Client: What is the target, and where does the binder sit?

Consultant: It is a saccharopine dehydrogenase NADP binding domain-containing protein from Pseudomonadota. The site is a helical surface rich in aromatic residues and leucines, bordered by loops and by strands carrying arginine, lysine and tryptophan.

Client: Here is the target sequence: MPRIETSPKTQTTPEIQQSVLILGGYGNFGKRIASALTRDDIPVIIVGRNAEKARIFATQLPDKLVRTACFDVRKDLAHELTRLKPAVVINTCGPFQNSNYDVAKICIETAVPYIDLADGRDFVVGISTLDDRACVAGVPVISGASTVPGLSSAVLDKYRGLFSEIDQMIYGISPGQGAERGLATTQGIMSYLGKKLSSVQGSSASRYGWQDIYRQEFPLLGKRWMANCDIPDLDLLPSHYKIKSLQFSAGMELSLLHFGLWSLSWLIRWGLPLKPEKYAATLLKLSNWFNVFGTSDGGMHIILKGKDNKGQPLTKKWFIIGLDGDGPQIPTIPAIILAKKIVRNERIASGAMPCVGLVSLEDYLQELAPFHIQTFEDETR

And here is the starting design, a 65-residue minibinder: MTEKEAKTLLEIIIRLLGENIEIYEKYKDEDGDLNFVLAQQFVIAALKIMIKIAYKEYMKEKAKN

Predicted structure:
């Protein structure tokens, strides 16, 4: 079936509805998305279950650009979308690892574009099962509009031309201990501790969650411990970019916490029937007690190894560092860029797809310009 | 808990201690990293205590059979 692109409207009347509806709009990422959109004069609708928290957060934004709504997404979303008529829905409500697609389906049924910041491997990959429905409805449905795969693919798009083949991609994220952490991210990490990760296409190596630890040097941050992390890129990037070997990792700044998780991952791998994801809220609260021993500085590394266009060995290293607690801005950027395009009637193809190759690194870094974000690169032959 | 289960738990904790000692010995002298050194010393000490407890439980269950 041919894919139908979302075209700008050809109406003669002014565009009245330019609002972005943000599910979880006062949460960790939602509040940052709302702030960025209103800074660019885009109206937002802050949605959450707690009307008081939504009202308090709304007072921090320009009052003519902010509305709040409080409803049960599971029961009332279709009605509220019909009433509010937003230009696009951004879903920040996690965890996505065990989520269904009901929110995305309702957006399709009401002909409202949908964007989420999901980092769940199966969830992001599986959004494509909605492609036919999204194409028929004439709307884009984009999942994983976050650091992975949004930023990871943007960096690959920038540097793939340097390589005739990419043999290995080693990359990962190490947030600062003092930087704001969300419950959904914590639940995600806990859900795959010690569990065998699905194989990467073409790889025979078995990898287990929070195992295969290594030390990574980051500009400005020093060395951080890293461990296996399950993310959508593992199923998306090797075939899209012809990468032979791909390893994604995450790290905790404080070694006690990092090695505590590593030890737990061994116990689970060896067969103990532990389900730490059920205690994520308590573990997150306890982890926050350690914030005084860490920094608010974190980063991401991406190392590409392969052959240049003359067949010679090439290693390209790229880093992004978030200082002074600004690291949590990084995951929000793909959703912000895509929402702005939709509100401004810029062309985004209809259909349901992961956020791979949908944002450029240049646009990404431009959106980060107000924050304490630095990038570094290095190249060796 | 059964004797077999107690033996298996003891063996798992001993194995985990081995993994932590190996990593600690490999990196303890690099960079003067007190964050890593103190973390591993704590984990290793805790595992040694857990082994002592698990061994007592195993011998208790073994004696029942």
């Amino acid at each position: 079936m041919p894919r139908i692109e979302t075209s700008p409207k050809t109406q003669t009347t002014p565009e009245i509805q330019q609002s972005v509806l943000i599910l979880g709009g006062y949460g960790n990422f939602g509040k940052r998305i709302a702030s960025a959109l209103t800074r660019d004069d885009i109206p937002v609708i802050i949605v959450g279950r707690n009307a008081e928290k939504a009202r308090i957060f709304a007072t921090q934004l320009p009052d003519k650009l902010v509305r709040t709504a409080c409803f049960d997404v599971r029961k009332d979303l279709a009605h509220e979308l019909t009433r509010l008529k937003p230009a696009v829905v951004i879903n920040t409500c996690g965890p996505f690892q065990n989520s269904n697609y009901d929110v995305a389906k309702i957006c399709i049924e009401t002909a409202v574009p949908y964007i989420d910041l999901a980092d769940g491997r199966d969830f992001v990959v599986g959004i494509s099962t909605l492609d036919d429905r999204a194409c028929v409805a004439g709307v884009p449905v984009i999942s994983g509009a976050s650091t992975v795969p949004g930023l990871s693919s943007a960096v690959l798009d920038k540097y793939r031309g340097l390589f005739s083949e990419i043999d290995q991609m080693i990359y990962g994220i190490s947030p600062g201990q003092g930087a704001e952490r969300g419950l959904a991210t914590t639940q995600g990490i806990m859900s795959y501790l010690g569990k065998k990760l699905s194989s990467v296409q073409g790889s025979s190596a078995s990898r287990y969650g929070w195992q295969d630890i290594y030390r990574q040097e980051f500009p400005l941050l020093g060395k951080r411990w890293m461990a296996n992390c399950d993310i959508p890129d593992l199923d998306l990037l090797p075939s899209h970019y012809k990468i032979k070997s791909l390893q994604f990792s995450a790290g905790m700044e404080l070694s006690l916490l990092h090695f505590g998780l590593w030890s737990l991952s061994w116990l689970i791998r060896w067969g103990l029937p532990l389900k730490p994801e059920k205690y994520a809220a308590t573990l997150l609260k306890l982890s926050n007690w350690f914030n005084v021993f860490g920094t608010s500085d974190g980063g991401m590394h991406i190392i590409l190894k392969g052959k240049d266009n003359k067949g010679q060995p090439l290693t390209k290293k790229w880093f992004i560092i978030g200082l002074d607690g600004d690291g949590p801005q990084i995951p929000t950027i793909p959703a912000i860029i895509l929402a702005k395009k939709i509100v401004r009637n810029e062309r985004i193809a209809s259909g349901a797809m992961p956020c791979v190759g949908l944002v450029s690194l240049e646009d990404y870094l431009q959106e980060l310009a107000p924050f304490h974000i630095q990038t570094f690169e290095d190249e060796t032959r | 808990m059964t004797e077999k289960e107690a033996k298996t738990l003891l063996e798992i904790i001993i194995r985990l201690l081995g993994e932590n000692i190996e990593i600690y010995e490999k990196y303890k002298d690099e960079d003067g990293d007190l964050n890593f050194v103190l973390a591993q010393q704590f984990v290793i000490a805790a595992l040694k205590i857990m082994i002592k407890i698990a061994y007592k439980e195993y011998m208790k269950e073994k004696a029942k059979n």

Consultant: It meets the target with two helices and their connecting loop. Every structure and outcome here is predicted, and none is measured. Each variant is compared with the parent sequence, meaning the best design up to that point.

Client: How does Arg15→Tyr compare with the starting design?

Consultant: It probably underperforms by a wide margin. Arg15, in the binder's first helix, lies against target Trp270. With tyrosine, no reliable placement of the binder emerges, so a rigid ring may be a poor substitute for arginine's flexible, charged chain.

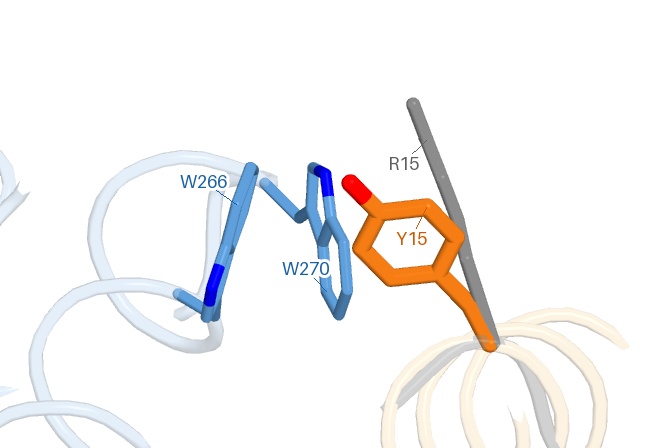
Arg15→Tyr laid onto the parent's pose near target Trp266 and Trp270, with the old side chain gray, the new one orange and target residues blue. Only one of the repeated predictions is pictured each time, with dashes for its possible hydrogen bonds; the discussion ignores those that don't recur across predictions.

Client: Is the Gln40→Phe variant expected to hold the target more tightly?

Consultant: Seemingly not; its predicted grip loosens sharply. Gln40, in the binder's second helix, rests on target Phe259. Pairing two rings sounds attractive, but the variant's position is uncertain, perhaps because the ring lacks room.

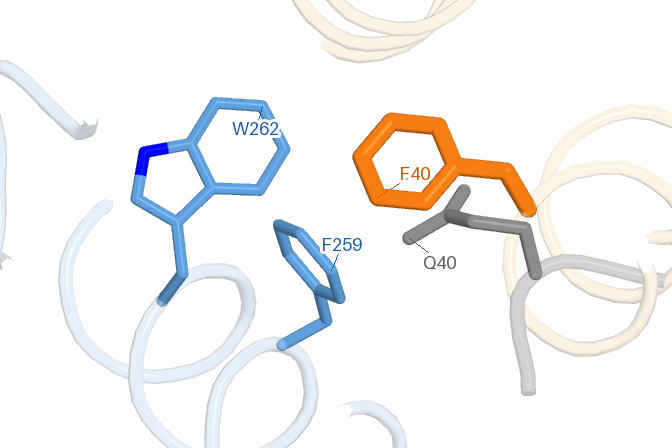
Gln40→Phe beside target Phe259 and Trp262.

Client: Would you expect Asn35→Arg to help the binder engage?

Consultant: No, I expect it to hinder engagement severely. Asn35, in the second helix, touches target Ser255 and hydrogen-bonds to the backbone of target Glu253 and Ser255. The variant has no dependable docking arrangement. Arginine is probably too long to reproduce those close-range bonds.

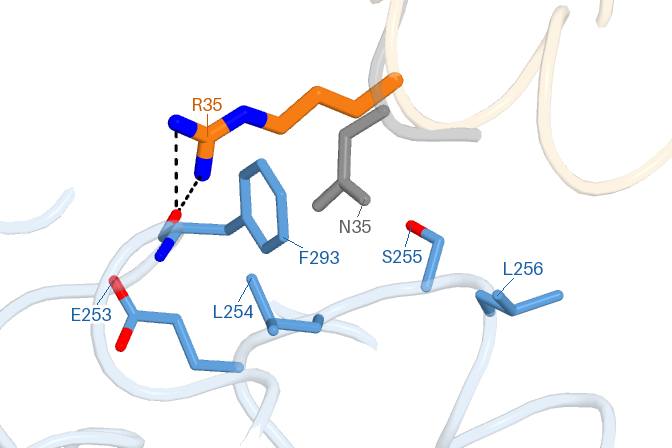
Asn35→Arg near target Glu253, Leu254 and Ser255.

Client: Explain what Ile23→Leu does to binding.

Consultant: It impairs predicted binding. Ile23, in the first helix, nestles against target Ile213, Phe259 and Trp262, whereas leucine leaves the complex unresolved. The two are equal in size and similarly hydrophobic, which suggests that the branching point matters.

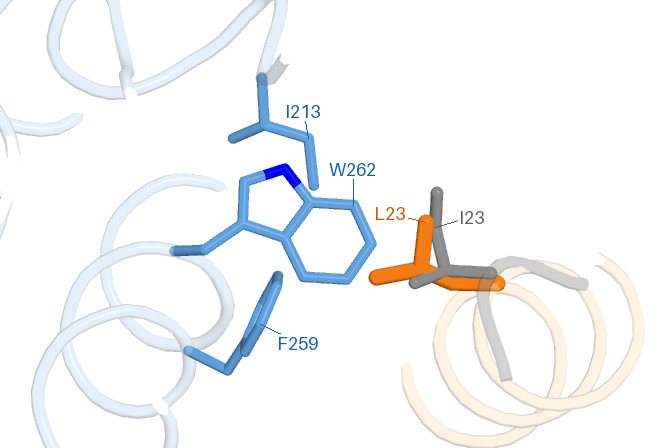
Ile23→Leu among target Ile213, Phe259 and Trp262.

Client: Quick check on Ala39→Tyr: gain, loss or wash?

Consultant: A predicted loss. Ala39, in the second helix, sits against target Ser255 and Leu256. With tyrosine the binder cannot be placed with certainty, possibly because a large ring holds the surfaces apart.

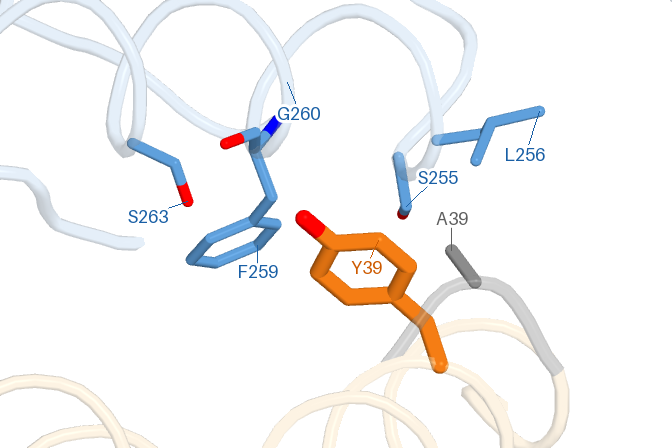
Ala39→Tyr near target Ser255, Leu256 and Phe259.

Client: Is the Ala39→Gly variant predicted to bind less well than the parent sequence?

Consultant: No, it is predicted to bind better, and Gly39 is carried forward. Glycine only grazes target Ser255, Leu256 and Phe259, and the binder shifts. Its Leu9 gains target Trp270, and its Ile12 gains target Trp266 and Arg269. Meanwhile its Arg15 loses target Trp270, and its Leu16 loses target Ser263 and Leu267. Together with the tyrosine result, this suggests a tight spot where less bulk lets the binder settle differently.

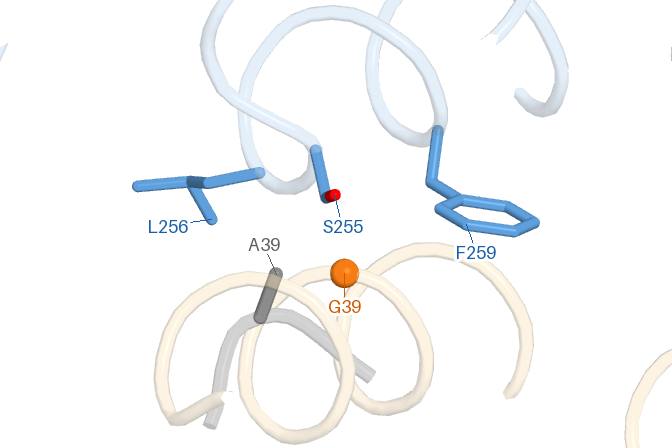
Ala39→Gly facing target Ser255, Leu256 and Phe259.

Client: Evaluate Ile13→Leu against this new parent sequence.

Consultant: It probably outperforms the parent, and it is kept. Ile13, in the first helix, has no consistent target contact, and leucine merely brushes target Leu267. The binder shifts again. Its Leu9 and Ile12 reach target Leu272, giving up the contacts they just gained, and its Arg15 returns to target Trp270. The benefit may come from this repositioning, since leucine's own contact explains little.

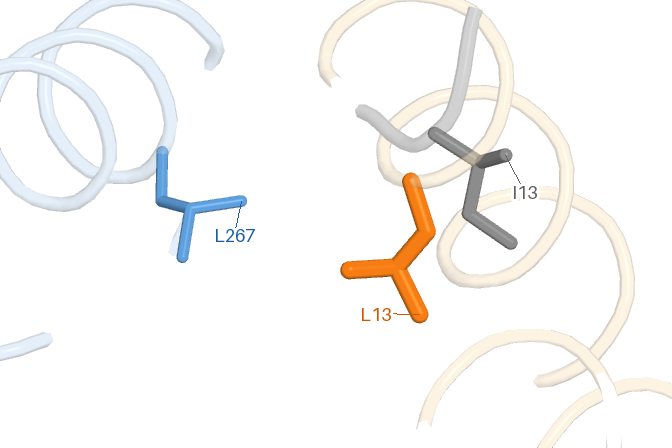
Ile13→Leu near target Leu267, with the earlier binder laid onto the new pose.

Client: Is Leu16→Phe expected to give a tighter hold?

Consultant: Seemingly not; the modelled hold is far looser. In the current parent sequence, Leu16 of the first helix fits among target Ser263, Trp266, Leu267 and Trp270. Phenylalanine yields no convincing complex, so a broad, flat ring may not fit that space.

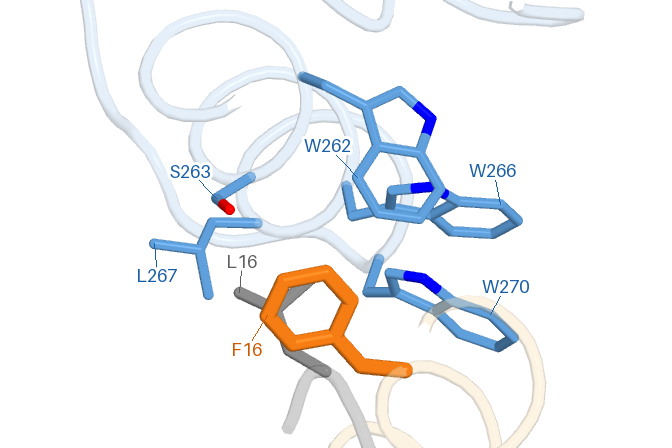
Leu16→Phe amid target Ser263, Trp266, Leu267 and Trp270.

Client: Would you expect Glu19→Met to help engagement?

Consultant: Yes, it is predicted to help greatly, and Met19 joins the parent sequence. Glu19, in the first helix, touches only target Trp262 at this stage. Methionine reaches target Trp262, Trp266 and Trp270, although binder Ile12 loses target Leu272. A flexible, nonpolar chain plausibly suits this row of tryptophans better than a carboxylate, which is costly to shield from water.

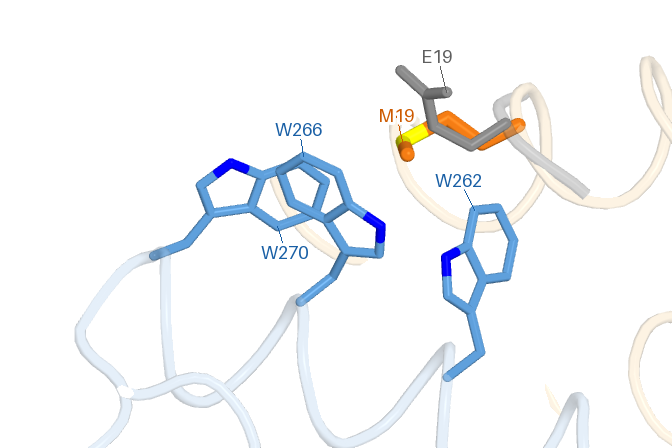
Glu19→Met alongside target Trp262, Trp266 and Trp270.

Client: What does Ile12→Arg do to binding?

Consultant: It leaves predicted binding about the same, so Ile12 stays. This first-helix residue leans on target Trp270. Arginine keeps that contact and adds a hydrogen bond to the same residue's backbone. Binder Asp31 also gains a salt bridge with target Arg215, and binder Val43 meets target Leu256. The contacts do not explain why these additions bring no advantage.

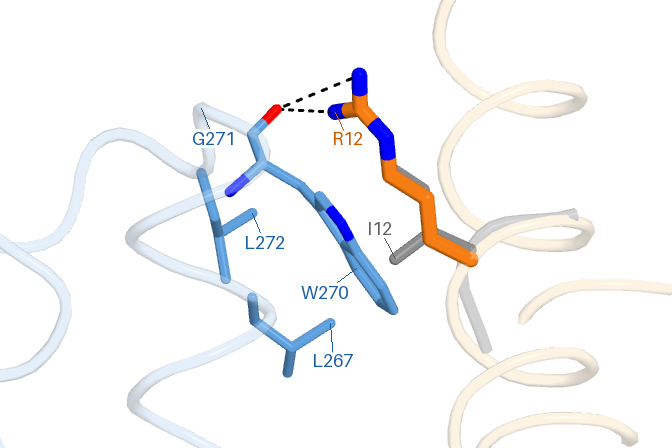
Ile12→Arg near target Trp270, Gly271 and Leu272.

Client: And Val43→Ile: gain, loss or wash?

Consultant: A predicted wash, so Val43 remains. From the second helix, valine touches target Phe259, and isoleucine reaches target Leu256 as well. There seems to be room for the extra methyl group but little reward for it.

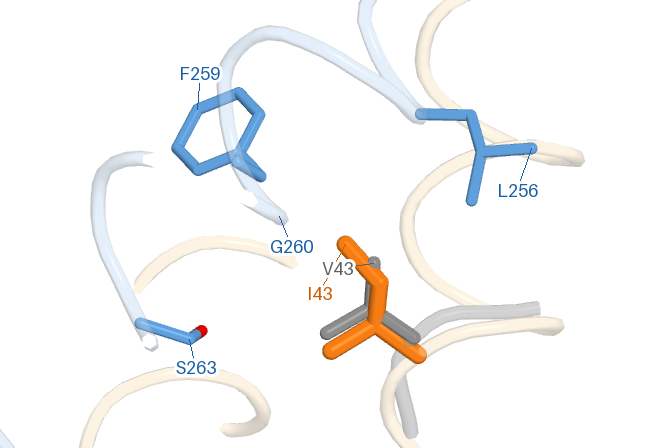
Val43→Ile beside target Leu256 and Phe259.

Client: Is Ile12→Val predicted to give weaker binding?

Consultant: No, comparable binding is expected, and the parent sequence stands. Valine preserves isoleucine's contact with target Trp270. Since arginine does too, binder position 12 appears to accept quite different side chains that can reach this tryptophan.

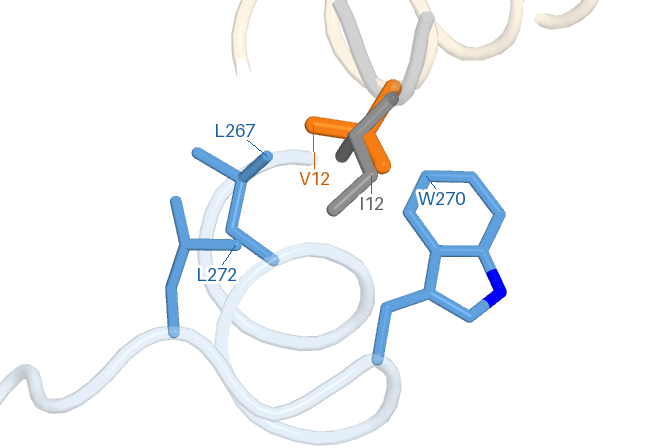
Ile12→Val near target Leu267, Trp270 and Leu272.

Client: How does Leu9→Val compare with the parent sequence?

Consultant: It probably matches the parent, and it is not adopted. Leu9, in the first helix, touches target Leu272, while the shorter valine has no lasting target contact. Binder Ile12 picks up target Leu272 instead, which may compensate.

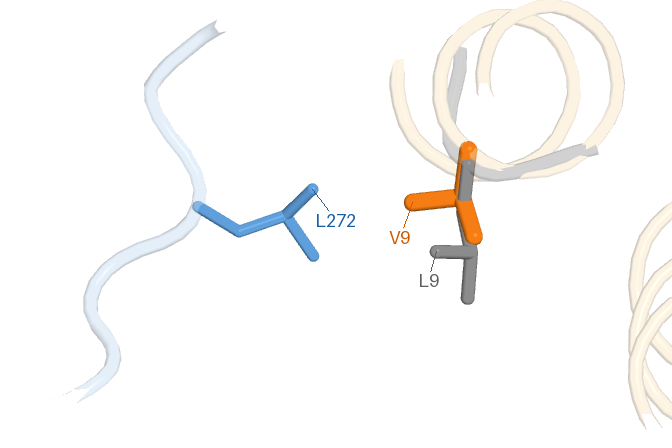
Leu9→Val next to target Leu272.

Client: Is the Leu16→Trp variant predicted to grip more tightly?

Consultant: Seemingly not; its computed grip is much weaker. Leucine contacts target Ser263, Trp266, Leu267 and Trp270, but tryptophan leaves the binder without a trustworthy position. Both aromatic replacements fare very poorly, which points to a limit on size or shape.

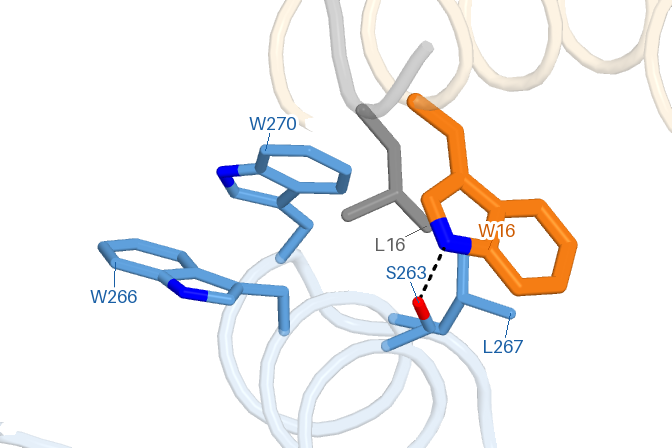
Leu16→Trp among target Ser263, Trp266, Leu267 and Trp270.

Client: Should Glu30→Arg help the binder engage?

Consultant: No, predicted engagement seems unaffected, and Glu30 is retained. From the binder's loop, glutamate forms a salt bridge with target Arg215, which the new arginine only skims. Binder Asp31 forms a bridge to that same residue instead, perhaps cushioning the charge reversal.

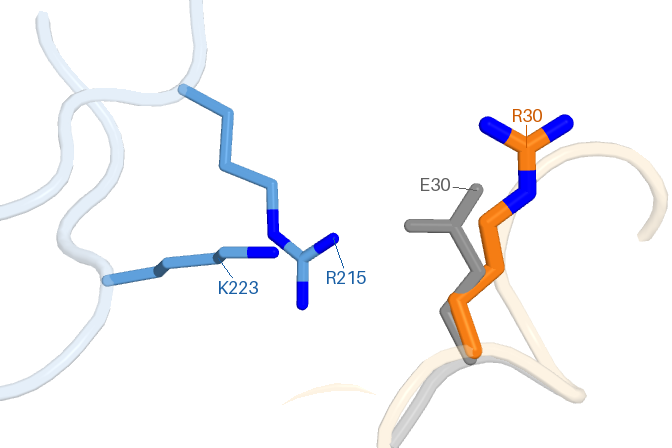
Glu30→Arg near target Arg215 and Lys223.

Client: Explain the effect of Phe36→Ser.

Consultant: It is predicted to impair binding, so Phe36 stays. Its ring extends from the second helix to target Trp225 and Phe259. Serine hydrogen-bonds to target Trp225 and, through its backbone, to target Ser255, while binder Asp33 gains a salt bridge with target Arg215. These polar contacts apparently cannot replace the aromatic packing.

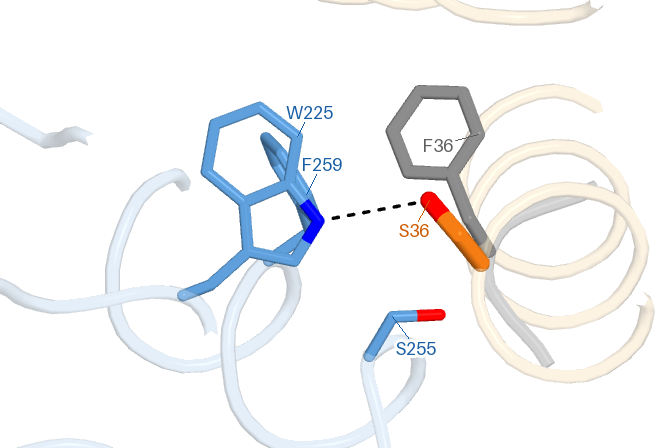
Phe36→Ser beside target Trp225, Ser255 and Phe259.

Client: Which design comes out best overall?

Consultant: The one combining Ala39→Gly, Ile13→Leu and Glu19→Met. It is predicted to bind far better than the start, with a confidently modelled interface.

Its sequence is: MTEKEAKTLLEILIRLLGMNIEIYEKYKDEDGDLNFVLGQQFVIAALKIMIKIAYKEYMKEKAKN

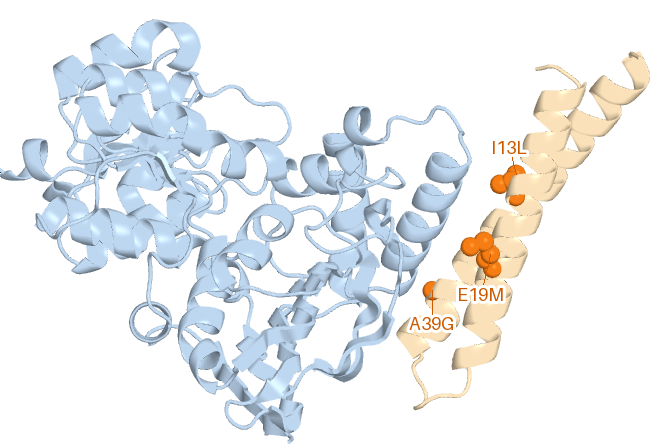
The whole final complex, with the target pale blue, the binder pale orange and side chains that differ from the start as orange spheres.

Client: So what does this target want from a binder?

Consultant: The predictions favor closely fitted nonpolar side chains along its aromatic surface. On the binder's first helix, that means methionine at 19 across target Trp262, Trp266 and Trp270, leucine at 16, and isoleucine at 23. Arginine is preferred to tyrosine at 15, and leucine at 13 seems to help indirectly. Binder Asn20 hydrogen-bonds to target Ser263, and binder Tyr27 lies against target Arg215 and Trp225, though no variant tests either.

On the second helix, they favor asparagine at 35 for bonding to the target's backbone, phenylalanine at 36 against target Trp225 and Phe259, glycine at 39, and glutamine at 40. Binder positions 9, 12, 30 and 43 tolerate the mutations tried, and an acidic loop residue can pair with the target's basic strand residues.

They argue against introducing aromatic rings at binder positions 15, 16, 39 or 40, however inviting the target's own rings look. They also disfavor leucine at 23, arginine at 35, and trading the ring at 36 for serine's hydrogen bonds. Fit appears to matter more here than simply adding contacts.